# Nanobody substitutions on the strands and loops of Halomonas FlhE

The nanobody covered a stretch of β-sheet on FlhE, a protein from Halomonas, along with the neighboring loops. All structures and changes in binding described here came from computation, with nothing measured.

Target sequence: MKLRTALALVGMLVAADAHATGSWSQQVPGPLLTSPGRTVETLLSPPDAASLSGQLVTRVRWRFDHDSAPGGFEGSLCHQEACVEVIHPFGWTDALYGKPADRSLHFRFRRLSPQGPPIKIRYLQVIVDYR

Starting nanobody: QVQLQESGGGTVQPGGSLKLSCSAAPEDTLRIDYAGWFRQAPGQEREFVAGISWIGDNTYYADSVKGRFTISRDNAMNAVYLQMNSVKAEDTAVYYCAALRDYYYGGGLGFTIYWGQGTQVTVSS

Predicted starting complex, target first:
């Protein structure tokens, strides 16, 4: 008896995962933001870019955490020159749909104020869904 | 087959309060490590409202709700709550719970974002 749970399929279809044929993931320690106004870039590369030739992004998901940041910071997630604003600790974007999936992504973080200690970004991760 | 279930939506007068709840469906044990509330008003994109992380119980709020909304988590109940106080007309929207789960199957280490079906909150006189 292995009918199963075709149910899981229905749930995934609603989440639009039916558009992706695969994904890659990269996690890095995250930067330390010390100087206000200075943009800090962090590169996240696919683990096996050669296997992704011809594949196209469908969705990018992200997550990170950070220590207290009373003066605030801003972030963006970029594929080459195309960037999406990142204002919360996990989310997704379809704005990079159709771009080559075999390229690295990079985060740009910028501390906004000298208030408080340096801001450590932690557990910085992206998942790129592609087809 | 993990599904998030929101409850607590409804109609509330301006200045009133409402508490939303989000939990995982019982068939699978989902640990809600990172959770958040998003909302979508007609004709608008879905926007972040509040989030809570695993480490240190960091909480995050959109500027439009700071001081009025409080997110909290009950690990024993595997649930996340959004306490909405001093509500305004612009808080009218469908509120979606989202949760993040680490995922080690099907091609490597990663995470999945699960969404609920949404619960309507209407602020009207």

Both chains are numbered sequentially, without an antibody numbering scheme. At the start, the binder's CDR1 lay against target Phe90, and CDR2 met the loop containing Asp65 and His66. CDR3 crossed the strands carrying Ser25, Arg61, Arg63, Gln125 and Ile127, while framework residues touched His88 and Trp92. Each candidate was built from the best design so far, called the parent, and compared with it.

## CDR1 and CDR3 around Phe90 and Arg63

The first candidate carried Gly36Leu in CDR1, and the predicted verdict was an impaired binder. Gly36 had only grazed target Phe90, and with leucine there the complex could not be modelled confidently. The position may have had no room for such a large side chain.

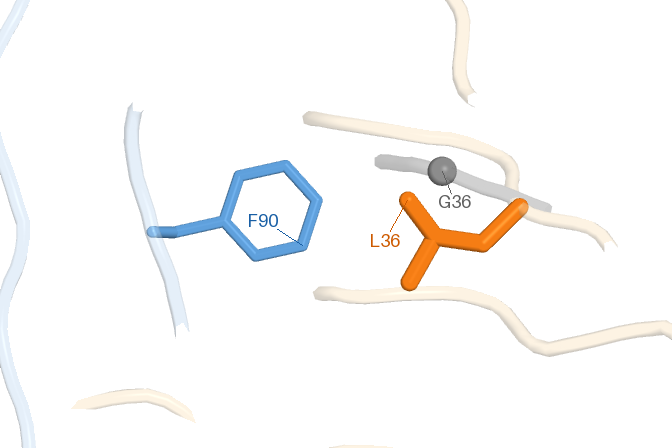
Gly36Leu beside target Phe90, with the old side chain in gray, the new one in orange and target residues in blue. In every panel, a dashed line is a polar contact in that particular model; the text counts only contacts that most of the models share.

Our model estimated that Tyr34Met, also in CDR1, boosted binding. Tyrosine had rested on target Phe90, whereas methionine reached both Pro89 and Phe90. The binder shifted, bringing its Phe38 onto Phe90 and its Phe48 onto Pro89, and its Tyr60 gained a hydrogen bond to the His66 backbone. A slimmer, flexible side chain probably let it settle more closely on this nonpolar patch. This candidate became the parent.

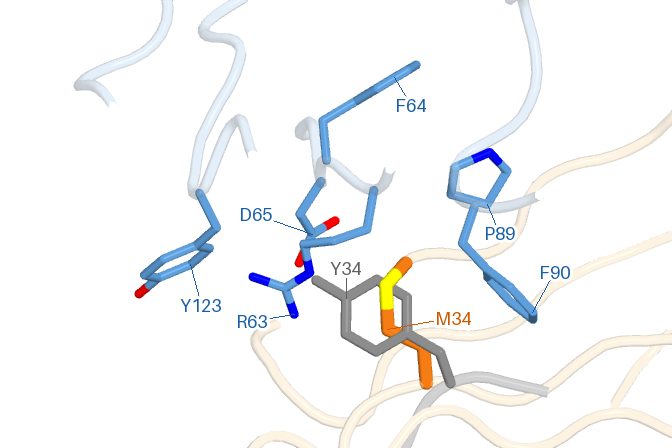
Tyr34Met with target Arg63, Asp65, Pro89, Phe90 and their neighbors.

Predicted affinity decreased after Leu100Ala in CDR3. Leucine had lain against both Arg63 and Phe90 of the target, but alanine reached only Phe90. The binder moved and picked up other contacts, including a salt bridge from its Asp33 to Arg63. These apparently could not replace leucine's packing against the arginine.

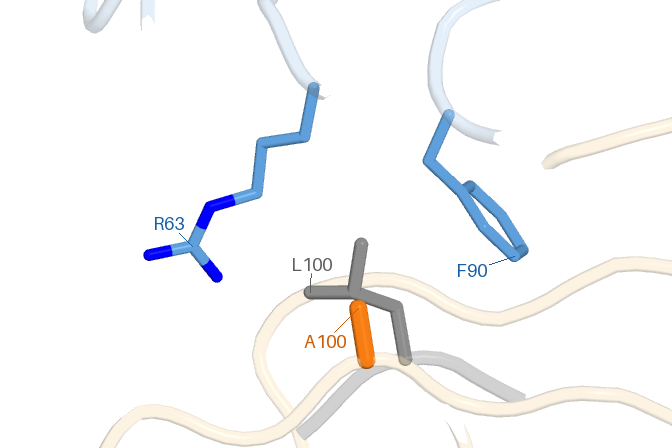
Leu100Ala with target Arg63 and Phe90.

The Phe111Ile variant, another CDR3 change, was expected to bind far less tightly than the parent. The phenylalanine had nestled among target Arg61, Trp62, Arg63, Gln125 and Ile127, and isoleucine left no reliable binding arrangement. A flat ring can lie against long arginine and glutamine side chains, so hydrophobicity alone was probably insufficient.

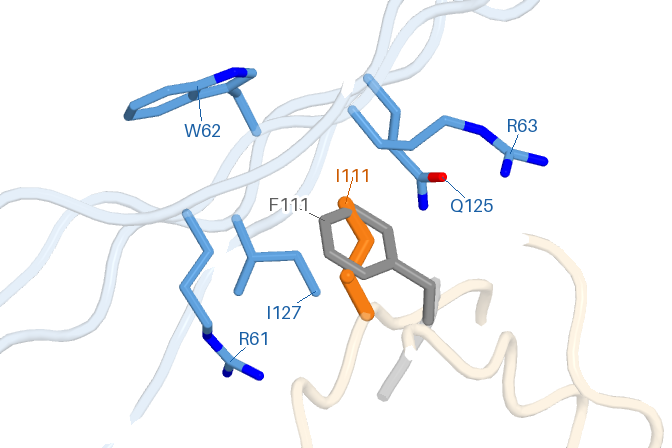
Phe111Ile among target Arg61, Trp62, Arg63, Gln125 and Ile127.

For Gly36Thr combined with Phe111Ile, the computed verdict was a severely impaired binder. The light touch of Gly36 on target Phe90 and the broad packing of Phe111 gave way to a complex too uncertain to interpret. Since Phe111Ile had done similar damage alone, this said little about threonine at position 36.

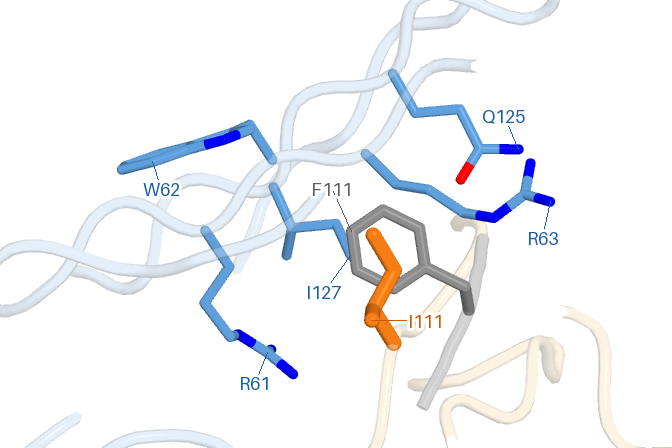
The Phe111Ile substitution of this pair, with target Arg61, Trp62, Arg63, Gln125 and Ile127.

By our estimate, Ala35Met in CDR1 left binding essentially unchanged. Methionine only brushed target Phe90, just as alanine had. Elsewhere, binder Asp33 gained a salt bridge to Arg63 and Met34 touched Asp65, while Ser53 lost its hydrogen bond to Asp65 and Ile55 left Tyr123. The gains and losses may have cancelled, and the parent stayed.

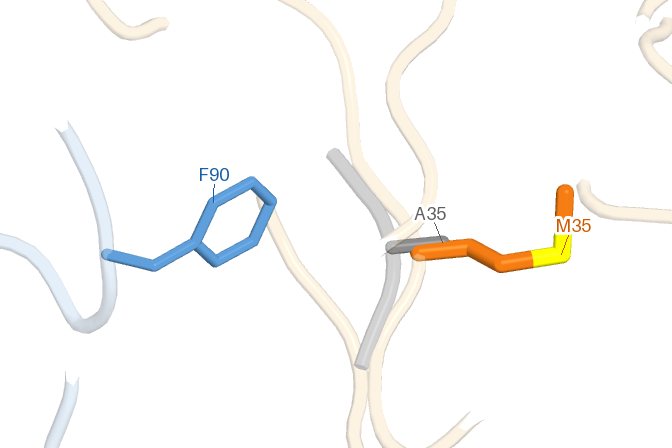
Ala35Met near target Phe90.

## CDR3 along the strands and CDR2 at the Asp65 loop

With Gly110Tyr in CDR3, modelled affinity increased. Glycine had made only glancing contact with target Gln125 and Ile127. Tyrosine spread over Ser23, Trp24, Ser25 and Ile127 and hydrogen-bonded to the Ser23 backbone. Its neighbors Leu109 and Phe111 gained backbone hydrogen bonds to target Gln125 and Arg61, respectively, and binder Tyr60 packed against Asp65. The ring seemed to cover unused sheet surface while steadying the loop, and the substitution was carried forward.

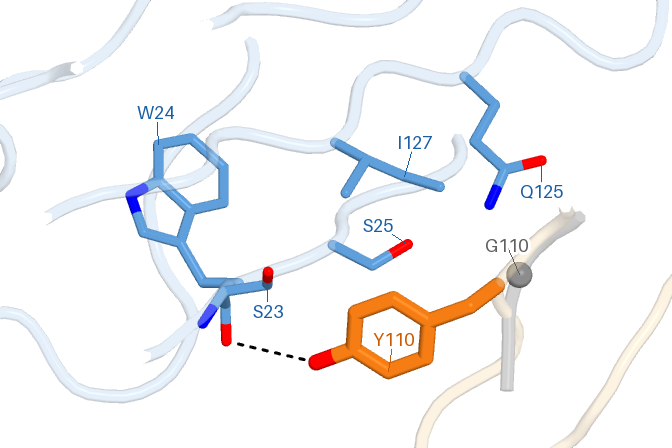
Gly110Tyr with target Ser23, Trp24, Ser25, Gln125 and Ile127.

In CDR2, the Tyr60Asn variant was expected to hold the target less tightly than this new parent. Tyrosine had packed against target Asp65, His66 and Pro89, with hydrogen bonds to Asp65 and the His66 backbone. In a shifted complex, asparagine hydrogen-bonded to His66 and touched Pro89 but no longer reached Asp65. It was probably too small to span the loop.

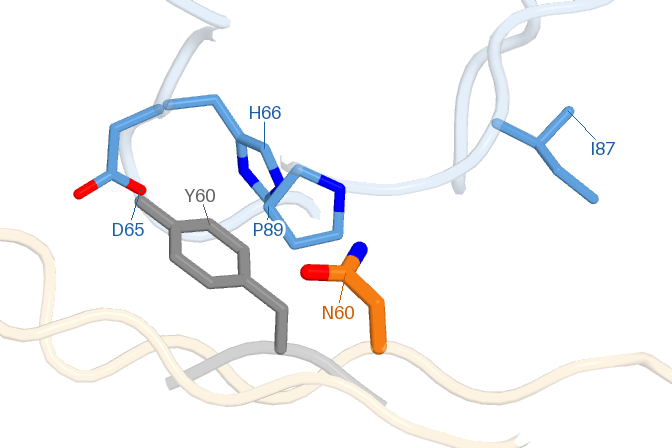
Tyr60Asn with target Asp65, His66, Ile87 and Pro89.

Tyr60Ile came back as an impaired binder in the prediction. The binder again shifted, and isoleucine kept the packing on target His66 and Pro89 but lost Asp65 and both hydrogen bonds. Together with the asparagine result, this suggested that neither a small polar group nor a purely nonpolar one could do tyrosine's job.

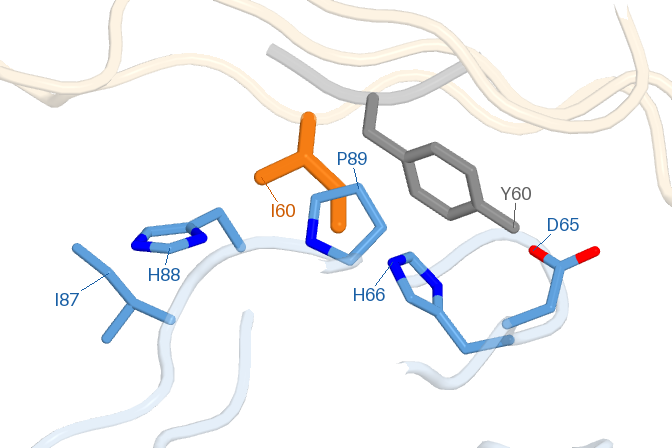
Tyr60Ile with target Asp65, His66, Ile87, His88 and Pro89.

Back in CDR3, the model indicated that Phe111Thr sharply diminished binding. In this parent, Phe111 had supplied a backbone hydrogen bond to target Arg61 as well as its packing across the strands. Threonine gave no dependable placement of the binder, plausibly because a small polar side chain left that surface uncovered.

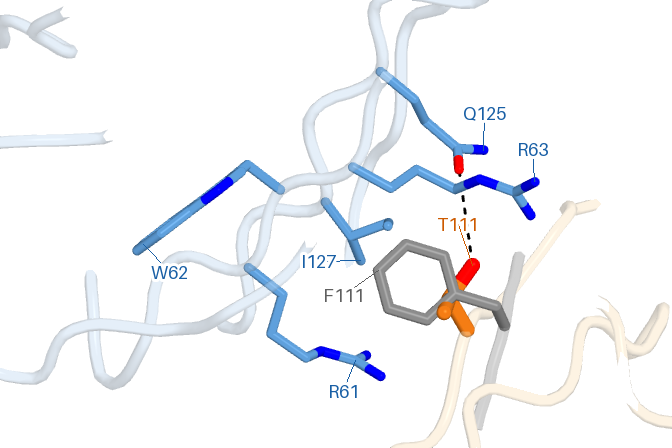
Phe111Thr among target Arg61, Trp62, Arg63, Gln125 and Ile127.

Predicted affinity was maintained following Thr112Met, one residue along. Threonine had touched Ala15 near the target's N-terminus, and methionine met Val14 and Ala16 instead. Binder Ile113 and Tyr114 also engaged this segment and framework Arg46 reached target Trp92, while Tyr60 lost its packing on Asp65. The added contacts brought no clear benefit, so threonine was kept.

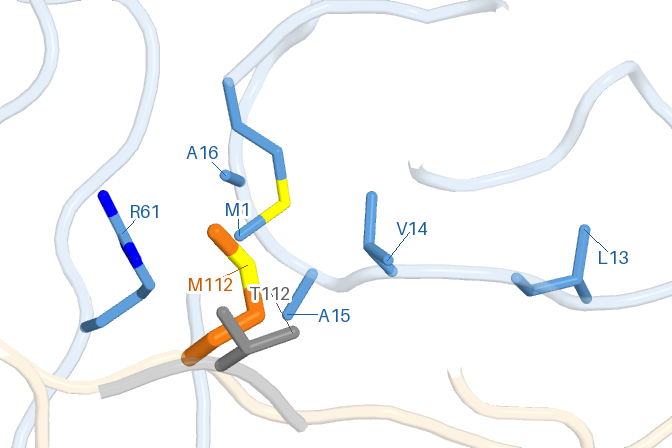
Thr112Met with target Val14, Ala15, Ala16 and nearby residues, including Arg61.

The Phe111Val variant was predicted to bind much more weakly than the parent. Once more, the ring's contacts from target Arg61 across to Ile127 were replaced by an unreliable complex. Valine, isoleucine and threonine are all smaller than phenylalanine and branched at the β-carbon, so lost ring surface and awkward branching could both have contributed.

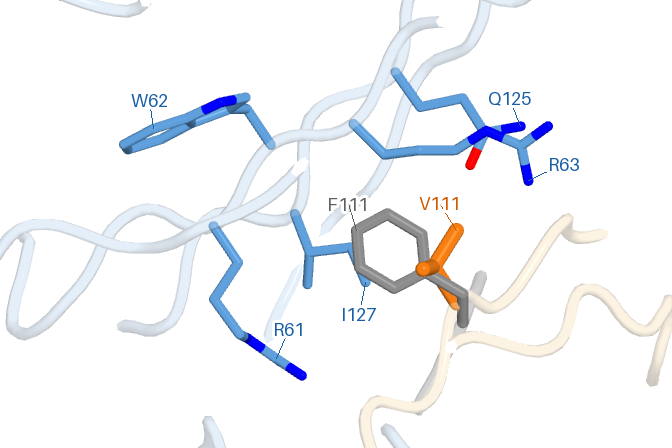
Phe111Val among target Arg61, Trp62, Arg63, Gln125 and Ile127.

For Tyr60Trp in CDR2, the modelled verdict was an equivalent binder. Despite a shift, tryptophan preserved the packing on target Asp65, His66 and Pro89 and the bond to the His66 backbone. It traded the hydrogen bond to Asp65 for another to His66. A large aromatic with a hydrogen-bond donor thus seemed to be what this site needed. Tyrosine remained in the parent.

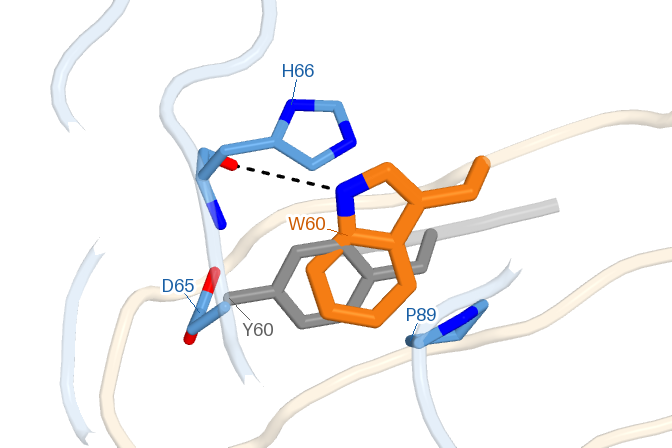
Tyr60Trp with target Asp65, His66 and Pro89.

## Around Arg63, Asp65 and the Ser25 strand

Asp33Ser in CDR1 and Gly56Thr in CDR2 were introduced together, and we estimated that they boosted binding. Position 33 exchanged a salt bridge with target Arg63 for a hydrogen bond. Gly56 had scarcely reached target Asp65, whereas threonine packed against it and formed a hydrogen bond, as suits a hydroxyl beside a carboxylate. Neither substitution was tried alone, so the credit could not be divided. Both passed into the next parent.

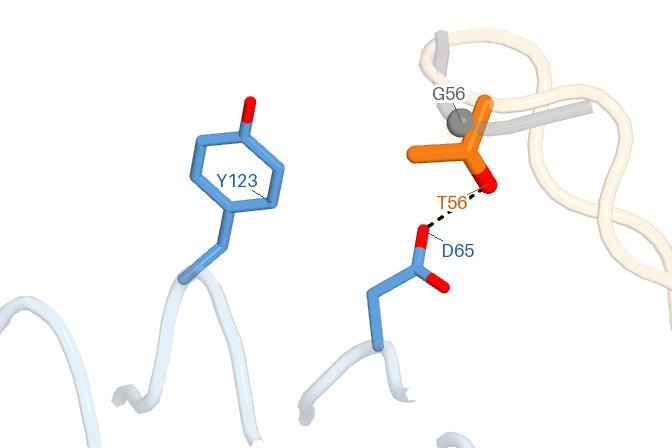
The Gly56Thr substitution of this pair, with target Asp65 and Tyr123.

Computed affinity held about level after Gly108Arg in CDR3. Glycine had made no lasting contact, while arginine hydrogen-bonded to target Gln26 and touched Pro47. Such contacts at the rim may only have repaid the cost of ordering a long side chain, and the substitution was not kept.

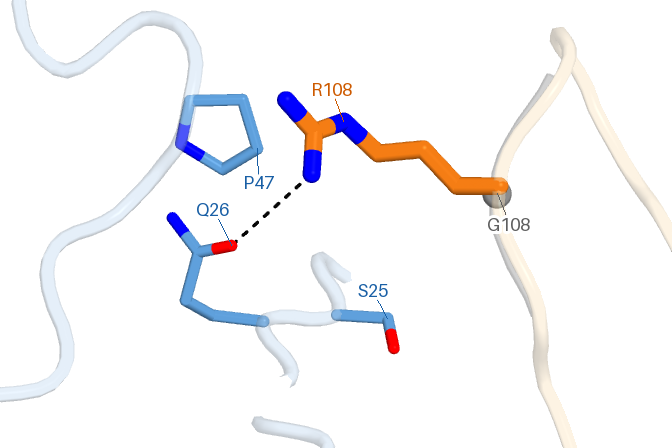
Gly108Arg with target Ser25, Gln26 and Pro47.

The Tyr105Arg variant, in the same loop, was expected to bind about as well as the parent. Tyrosine had no consistent partner on the target, and arginine merely skimmed Ser23. The position appeared to lie mostly outside the interface, and the parent was unchanged.

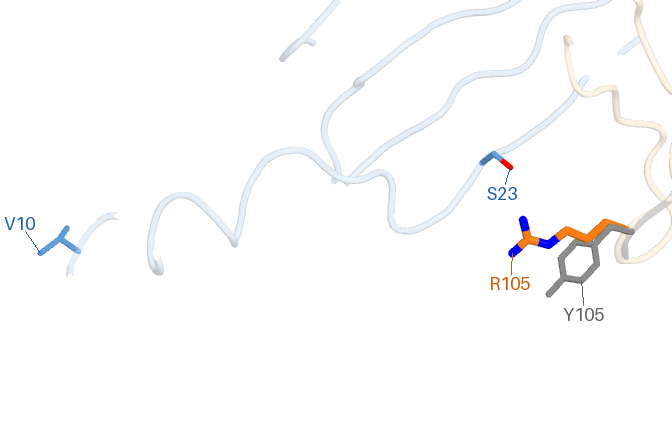
Tyr105Arg with target Val10 and Ser23.

Tyr60Gly in CDR2, paired with Leu109Gly in CDR3, gave a strongly impaired binder in the prediction. Position 60 lost its whole hold on target Asp65, His66 and Pro89. Position 109 kept its backbone hydrogen bond to Gln125 but lost the one to Ser25. The binder shifted and gained a few contacts, but its Met34 left Arg63, Asn58 lost its bond to Asp65, and Tyr110 no longer packed on Ser23. Earlier results made the missing Tyr60 ring a likely contributor, although the two effects were not separated.

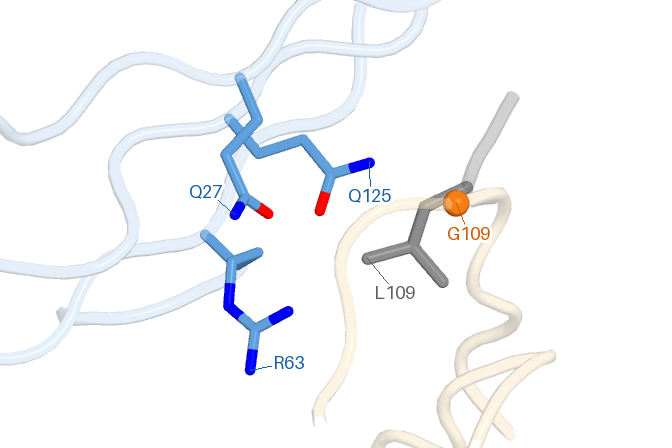
The Leu109Gly substitution of this pair, with target Gln27, Arg63 and Gln125.

Our model found no real change in binding from Ser53Asn in CDR2. Asparagine retained serine's hydrogen bond to target Asp65 and added packing there, and binder Asn58 gained a bond to Asp67. However, Ile55 lost target Tyr123 and Thr56 lost its packing on Asp65. This looked like an even exchange around an already crowded aspartate, and serine stayed.

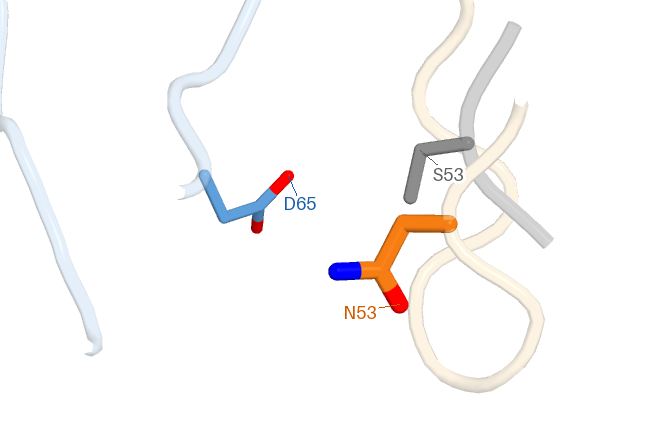
Ser53Asn beside target Asp65.

## The complete interface

The best design carried Asp33Ser, Tyr34Met, Gly56Thr and Gly110Tyr. It was predicted to bind far better than the starting nanobody, with a confidently modelled interface.

Final nanobody: QVQLQESGGGTVQPGGSLKLSCSAAPEDTLRISMAGWFRQAPGQEREFVAGISWITDNTYYADSVKGRFTISRDNAMNAVYLQMNSVKAEDTAVYYCAALRDYYYGGGLYFTIYWGQGTQVTVSS

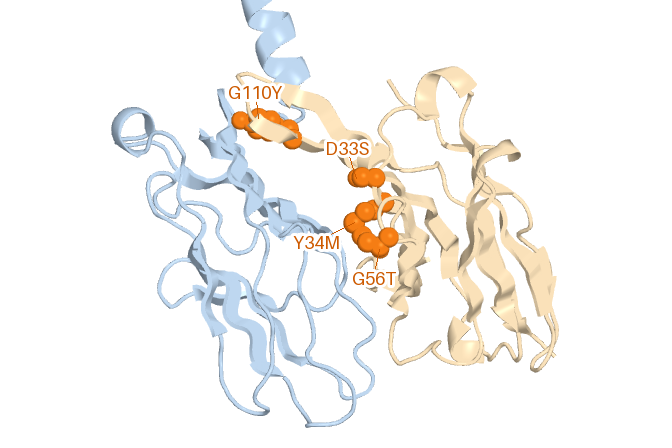
The final complex, with the target in pale blue, the binder in pale orange and the side chains that differ from the start as orange spheres.

Across the target's strands, the predictions favored two adjacent aromatics in the binder: Phe111 among Arg61, Trp62, Arg63, Gln125 and Ile127, and Tyr110 over Ser23 through Ser25. Around target Pro89, Phe90 and Arg63, they favored the nonpolar reach of Met34 and Leu100. At the Asp65 and His66 loop, they favored tyrosine or tryptophan at binder position 60, accompanied by small hydrogen-bonding side chains at 53, 56 and 58. Thr56 was supported only in combination with Ser33.

The predictions argued against small β-branched residues at binder position 111, smaller nonaromatic residues at 60, alanine at 100 and leucine at 36. Methionine at 35 or 112 and arginine at 105 or 108 were tolerated but offered no predicted gain.